# Antibody mutations against a YCII-related domain-containing protein

The target is a bacterial YCII-related domain-containing protein.

Target sequence: MSVFALHYTYGGPPELLAEHRPAHRAFLRELHERGVNLASGPLGDDAALVVLEAADAAEVERLIQDDPLVVHGVVTEHTVREWSVTIGAVGGA

Starting antibody Fv, numbered sequentially along each chain: VH: QVQLVQSGAEVKKPGASVKVSCKAFGYTITYDLIHWVRQAPGQGLEWVGWIAPKNGKTNYAQKFQGRVTMTRDTSISTAYMELSRLRSDDTAVYYCARLGFIPSNPNIWGQGTMVTVSS VL: DIQMTQSPSSVSASVGDRVTIACRASESIYGVLNWYQQRPGKAPQLLIYAAKYLESGVPSRFSGSGSGTDFTLTINSLQPEDFATYYCQQYFRDPRTFGGGTKLEIK

The two are predicted to dock like this:
């Protein structure tokens, strides 16, 4: 299991984001309760960072396909990069 | 294939405790969220709470706070629910479940454990 | 706690009928709702998630709709195996409360 930085960029009308944000928060909360989402939050008004524990980047790519903001086209761009934590800690590690 | 298998039926007297086990086959529960749901005879479903096996964190419905304890042993992929100070209205089938709502975490229920509380 | 109210509590229908079951939340849950089917003597099975998406293996005669506080489950062309009790459940926040159930009986 490795740590990944997932960066979302939002597009589309603000009404679409508002419509699907509650289900998106439920999705991220579930992942956090499971210990998969180590930390997440908005980056300004049009982006987010999600720090995940997963086996590989392909698992992260599969996981985000279930995110309501991805399903409904609010996320227009994303990146996934493995993150090697050398100073400090994220989650309960 | 993935399944949750629960311990057998229990008959208890009022005031006793019961501990129900829920063993996962075909995967490890470490990164799951294991829910417990009960159903009294002829009644609807009632959410009891969940446990996160990775760190042992729990969340209980207020009705059960102080009487329920959920634990786990990840080395044997098993979750537990213990209910204390039993009374007759605790008579129910107790289910463990993955209450997933995304394809990567499918919804899976155990077969249920009948707990009967009678004097 | 978010209260979930189902109606009707029971319905009697014939094979081939169209059946609609309602579920109302005491406050907005947006679309964060599941539907379960429970056959007699069996554990519940997820039917619909996120108010409207069918779980894998669920026949297309089932559909879900609604958002906010009002939701419906529809069964088109009722089959004998659809004889069951149906539950809605919100998972917007804990406690993840269930509706009281709707028992579907085949005439």
């Amino acid at each position: 299991m490795s740590v990944f930085a997932l960066h979302y960029t939002y597009g589309g009308p603000p009404e679409l984001l508002a419509e699907h944000r509650p289900a998106h928060r439920a999705f991220l909360r579930e992942l956090h309760e499971r210990g998969v989402n180590l930390a997440s939050g908005p980056l300004g008004d049009d982006a987010a960072l999600v720090v995940l524990e997963a086996a590989d980047a392909a698992e992260v790519e599969r996981l985000i396909q279930d995110d309501p903001l991805v399903v409904h086209g609010v996320v227009t761009e994303h990146t996934v990069r493995e993150w090697s934590v050398t100073i400090g800690a994220v989650g309960g590690a | 294939q993935v399944q949750l298998v629960q311990s057998g039926a229990e008959v208890k007297k009022p005031g006793a405790s019961v501990k129900v086990s829920c063993k996962a086959f075909g995967y490890t529960i470490t990164y799951d969220l294991i829910h417990w749901v009960r159903q009294a005879p002829g009644q609807g479903l009632e959410w009891v709470g969940w446990i996160a096996p990775k760190n042992g964190k729990t969340n209980y419905a207020q009705k059960f706070q102080g009487r329920v304890t959920m634990t786990r042993d990840t080395s044997i992929s098993t979750a537990y629910m213990e209910l204390s100070r039993l009374r007759s209205d605790d008579t129910a089938v107790y289910y463990c479940a993955r209450l997933g709502f995304i394809p990567s975490n499918p919804n899976i229920w155990g077969q249920g454990t009948m707990v009967t509380v009678s004097s | 706690d978010i209260q979930m109210t189902q109606s009707p509590s029971s319905v009697s229908a014939s094979v081939g009928d169209r059946v609609t079951i309602a579920c109302r939340a005491s406050e907005s849950i947006y679309g964060v709702l599941n539907w379960y089917q429970q056959r007699p003597g069996k554990a519940p099975q997820l039917l619909i998630y996120a108010a409207k998406y069918l779980e894998s293996g669920v026949p297309s005669r089932f559909s879900g709709s609604g958002s906010g506080t009002d939701f419906t489950l529809t069964i088109n062309s009722l089959q004998p195996e659809d004889f069951a009790t149906y539950y809605c459940q919100q998972y917007f926040r804990d406690p993840r409360t269930f509706g009281g159930g709707t028992k579907l009986e085949i005439k």

All structures and mutation effects described here come from computer predictions, not measurements.

## The heavy chain's CDR-H1

The first trial is heavy-chain L33Y, at a leucine that rests against target E33. This mutation is predicted to worsen binding sharply, so the starting sequence remains the working design. The variant has no reliably modelled position on the target, which leaves no new contacts to inspect. One possibility is that tyrosine's ring is too bulky for the space leucine fills.

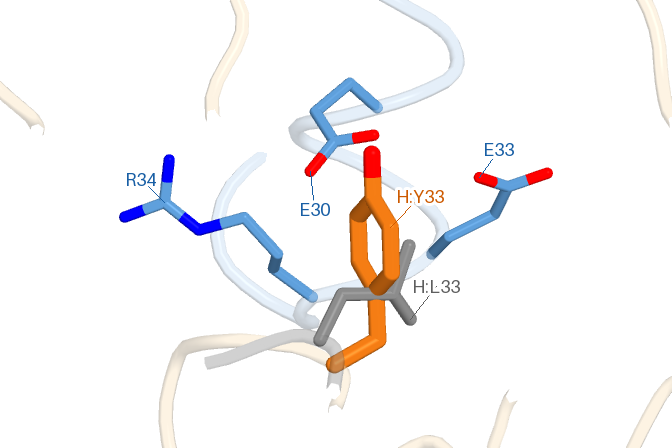
Heavy-chain L33Y overlaid on the earlier pose, with the old side chain in gray, the new one in orange and target E30, E33 and R34 in blue. Dashes in these pictures mark polar contacts in a single prediction; some don't hold up in repeat predictions, and the text doesn't count them.

Heavy-chain Y31W enlarges a residue that lies against target M1, V36 and E53 and makes a backbone hydrogen bond to target R34. The variant behaves as an equivalent binder in the prediction, and tyrosine stays. Tryptophan covers the same residues without the hydrogen bond, suggesting that either aromatic ring can serve this patch.

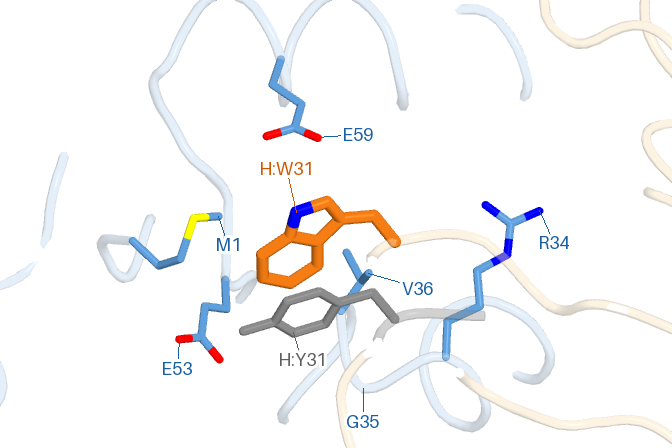
Heavy-chain Y31W with target M1, R34, G35, V36, E53 and E59.

## The light chain's CDR-L3 and CDR-L1

Light-chain D94E lengthens an acidic side chain in CDR-L3 that sits near another negative charge, target E33. Checked in silico, it looks like a wash and is set aside. The glutamate makes no lasting target contact, and light-chain R96 loses its salt bridge to target E33. Any relief from repulsion may be cancelled by that loss.

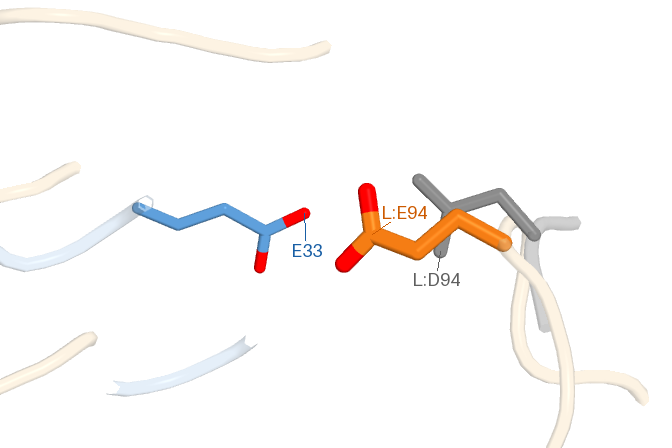
Light-chain D94E with target E33.

Consider light-chain G31E, which gives a side chain to a CDR-L1 glycine with no stable target contact. It improves predicted binding and joins the working design. The glutamate hydrogen-bonds to target H20 and rests against target A23, while heavy-chain Y31 picks up contact with target G35. A carboxylate is a good partner for histidine, and it probably helps by reaching a surface that glycine cannot.

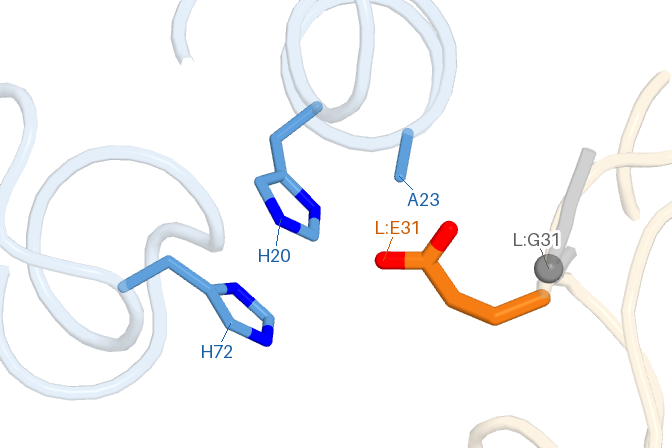
Light-chain G31E with target H20, A23 and H72.

## CDR-H3 and CDR-L1 along the target's helices

Heavy-chain I102G removes a CDR-H3 side chain that touches target F27 and D66. The variant is modelled as an improved binder and is carried forward. Glycine only grazes target D66, and heavy-chain F101 loses contact with target E30, so the contacts do not explain the gain. Perhaps glycine lets the loop adopt a more comfortable backbone shape.

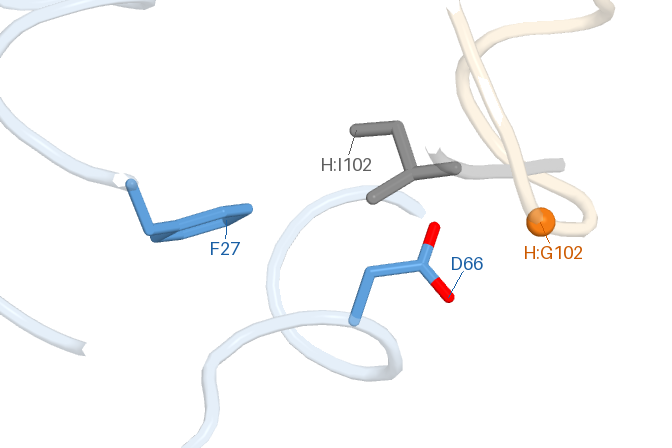
Heavy-chain I102G with target F27 and D66.

Light-chain E31N puts a shorter, neutral amide in place of the glutamate that bonds to target H20 and touches target A23. In silico, this looks like a downgrade, so glutamate stays. Asparagine loses the hydrogen bond and merely brushes target A23. Contacts also shuffle elsewhere: light-chain Y53 moves from target V71 to H72, and heavy-chain Y31 loses a hydrogen bond to target E53. Lost charge or shorter reach could be responsible, and this trial alone cannot separate them.

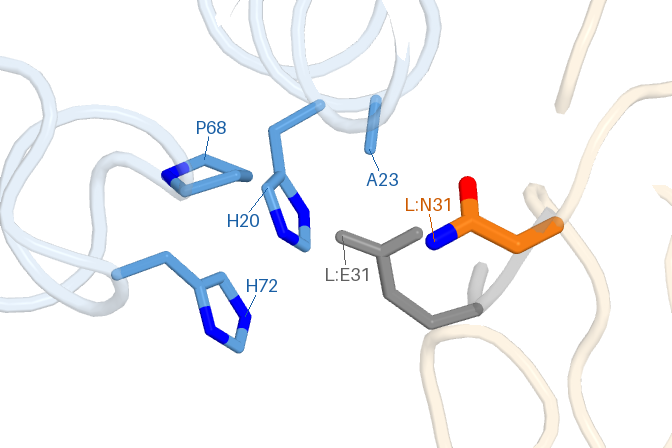
Light-chain E31N with target H20, A23, P68 and H72.

## The heavy chain's CDR-H2

Consider heavy-chain P53F, at a proline with no consistent contact with the target. The mutation is expected to improve binding and enters the working design. Phenylalanine makes no consistent contact either. Elsewhere, light-chain E31 gains a hydrogen bond to target H72, while heavy-chain L33 and K54 lose their packing against target E30 and G35, respectively. The benefit seems indirect, possibly because replacing a rigid proline changes how the loop settles.

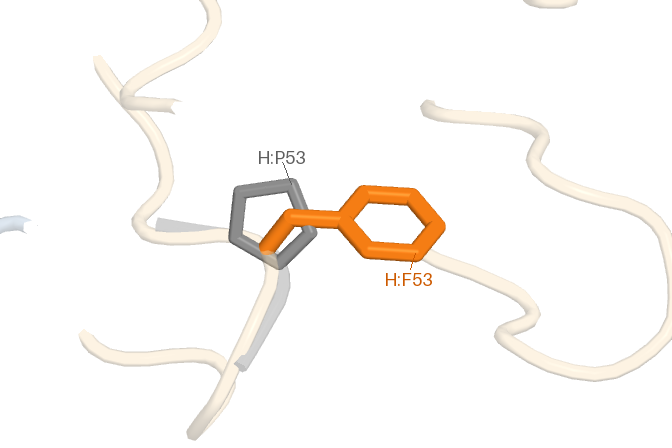
Heavy-chain P53F, with no target residue near enough to draw.

## The loops facing target P22 and D66

Light-chain Y30D exchanges the CDR-L1 tyrosine lying against target P22 for a small acid. The variant behaves as a severely compromised binder in the prediction and is dropped. Aspartate has no stable hold on the target, and the antibody shifts position. Heavy-chain Y31 gains contacts with target A54 and A55 but loses its hydrogen bonds to target R34 and E53. Aromatic rings stack well on proline, so the original pairing may help orient the whole antibody.

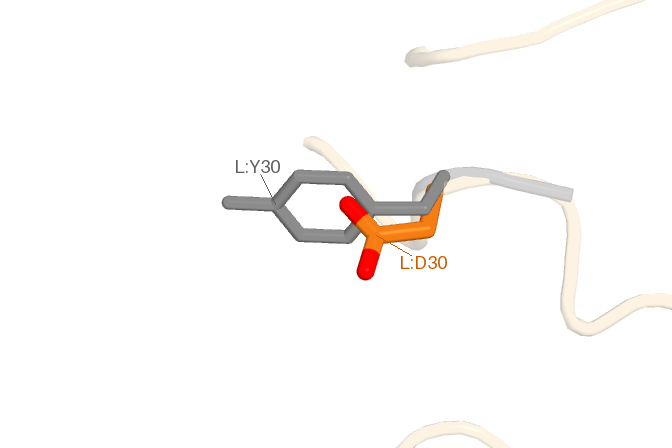
Light-chain Y30D, with the earlier antibody overlaid on the new pose and no target residue near enough to draw.

Heavy-chain P103Y replaces a CDR-H3 proline that now only skims target D66. Checked computationally, it makes little difference, and proline stays. Tyrosine rests against target Q65 and D66 and makes a backbone hydrogen bond to the latter. The added contact brings no clear gain, perhaps because it is offset by losing proline's restraint on the loop.

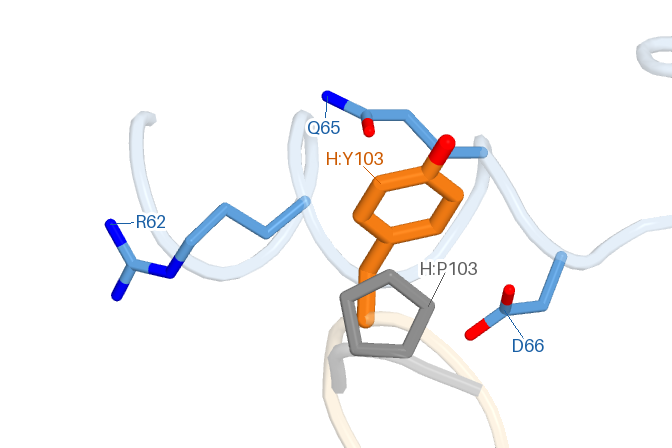
Heavy-chain P103Y with target R62, Q65 and D66.

Consider light-chain Y30L, which swaps the tyrosine on target P22 for a hydrophobic side chain without a ring. Predicted binding becomes far worse, and the working design keeps tyrosine. Leucine makes no lasting contact, and the antibody again shifts, with heavy-chain S104 losing touch with target L63. Since both an acid and a hydrophobe fare badly here, tyrosine's flat shape and reach are probably what matter.

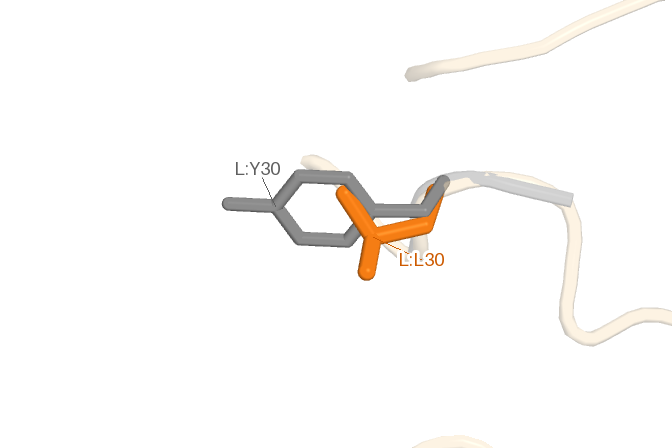
Light-chain Y30L, with the earlier antibody overlaid on the new pose and no target residue within drawing range.

## The second loop of each chain

Light-chain Y53F removes the hydroxyl from a CDR-L2 tyrosine that touches target V71 in the working design. The variant is computed to bind about equally well and is not adopted. Phenylalanine keeps the same contact, which suggests that the hydroxyl contributes little in this setting.

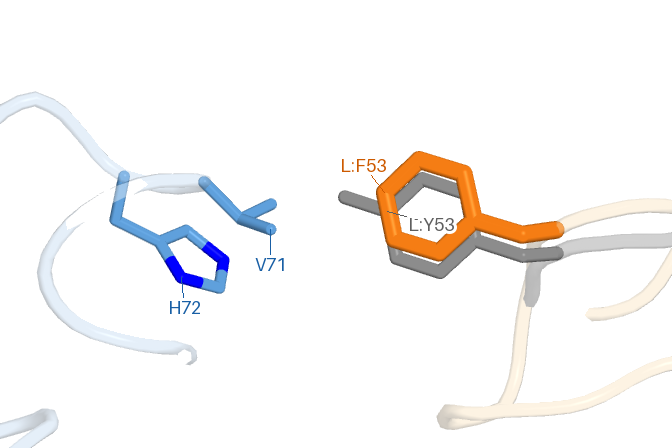
Light-chain Y53F with target V71 and H72.

Heavy-chain N55D adds a negative charge at a CDR-H2 position with no regular target contact. In silico it looks like a wash, so asparagine remains. Aspartate does not engage the target either, and probably lies too far from a partner for its charge to matter.

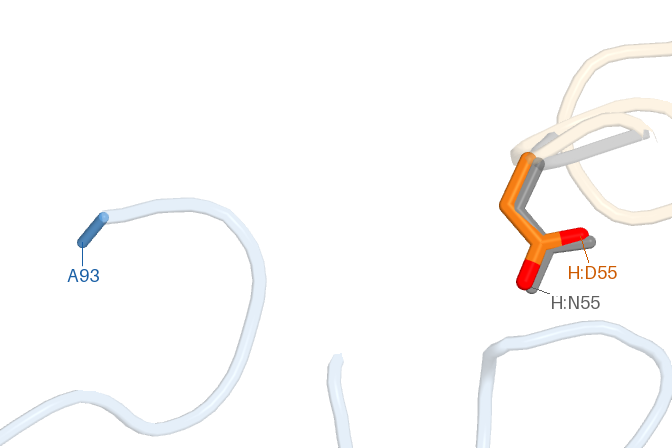
Heavy-chain N55D with target A93.

## CDR-L1 beside target A23 and H72

Consider light-chain V32L, which lengthens the hydrophobic side chain resting on target A23. It is predicted to strengthen binding and is kept. Leucine touches the same alanine, but contacts change farther away. Heavy-chain K57 gains a salt bridge to target E33, and heavy-chain F101 and N105 settle against target A26 and R34, respectively. Like charges also separate: heavy-chain R98 from target R34, and light-chain D94 from target E33. Although light-chain Y53 loses contact with target V71, the longer side chain may seat the antibody better overall.

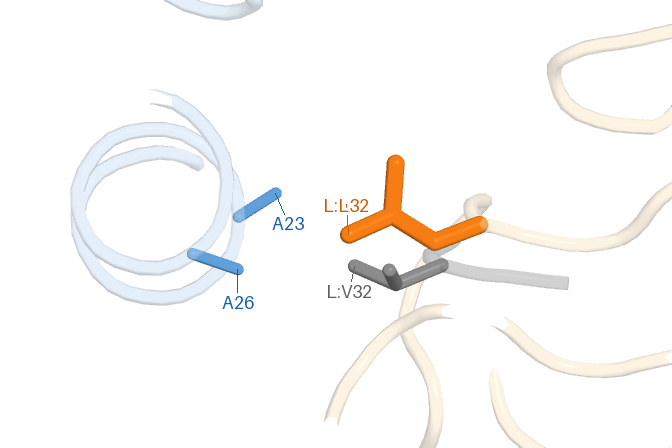
Light-chain V32L with target A23 and A26.

Light-chain E31D shortens the acid that now hydrogen-bonds to target H72. The variant is modelled as a binder equivalent to the working design, which retains glutamate. Aspartate preserves the bond, and light-chain Y53 regains contact with target V71. Given the earlier drop with similarly sized asparagine, charge seems more important than length here, although the surrounding sequence differs between the two trials.

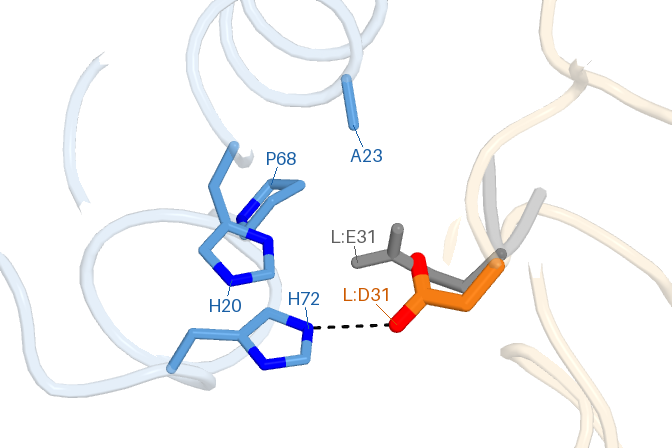
Light-chain E31D with target H20, A23, P68 and H72.

## CDR-H3 beside target L63 and D66

Heavy-chain S104F replaces a serine that touches target L63 and hydrogen-bonds to target D66 through both backbone and side chain. Checked in silico, it looks like a downgrade, and serine stays. Phenylalanine gives up those interactions and leans on target R62. Nearby, heavy-chain F101 loses target A26 and F27, and heavy-chain N105 loses target R34. The ring cannot donate a hydrogen bond as serine's hydroxyl does, and its bulk probably displaces the loop.

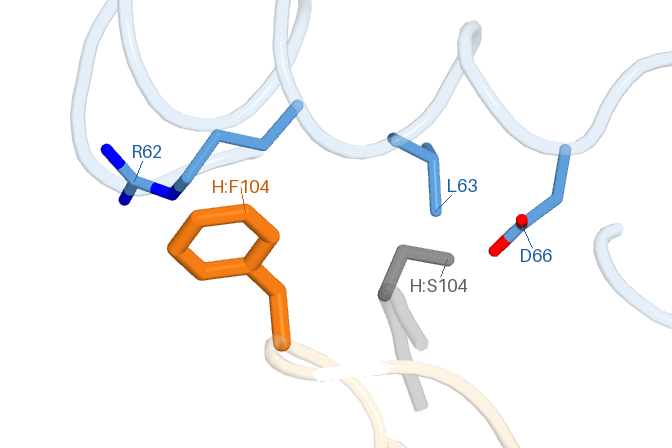
Heavy-chain S104F with target R62, L63 and D66.

## The whole interface

The best design in the series combines heavy-chain P53F and I102G with light-chain G31E and V32L. Its interface is confidently modelled, and its predicted binding is far better than that of the starting antibody.

Its sequence: VH: QVQLVQSGAEVKKPGASVKVSCKAFGYTITYDLIHWVRQAPGQGLEWVGWIAFKNGKTNYAQKFQGRVTMTRDTSISTAYMELSRLRSDDTAVYYCARLGFGPSNPNIWGQGTMVTVSS VL: DIQMTQSPSSVSASVGDRVTIACRASESIYELLNWYQQRPGKAPQLLIYAAKYLESGVPSRFSGSGSGTDFTLTINSLQPEDFATYYCQQYFRDPRTFGGGTKLEIK

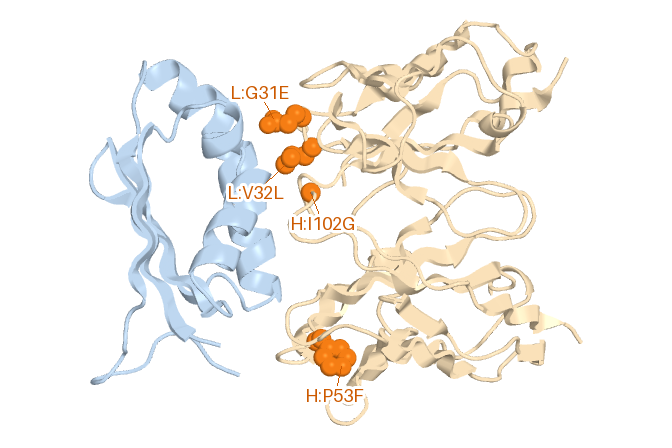
The whole final complex, with the target in pale blue, the antibody in pale orange and side chains that differ from the start as orange spheres.

## What this target wants from a binder

In the light chain, the predictions favor tyrosine at position 30 against target P22, an acid at 31 near target H20 and H72, and leucine over valine at 32 against target A23.

In the heavy chain, they favor a small hydrogen-bonding residue, serine, at 104 beside target D66. Leucine suits position 33, and either tyrosine or tryptophan at 31 covers target M1, V36 and E53. Heavy-chain G102 and F53 are also preferred, apparently for indirect reasons.

The modelled interface also includes heavy-chain F101 against target A26, F27 and E30, along with salt bridges from heavy-chain K54 and K57 and light-chain R96 to target E53, E33 and E30, respectively. No trial varies these antibody positions, so their importance is untested.

The predictions argue most strongly against aspartate or leucine at light-chain 30 and tyrosine at heavy-chain 33. They also disfavor a neutral amide at light-chain 31 and a bulky ring at heavy-chain 104.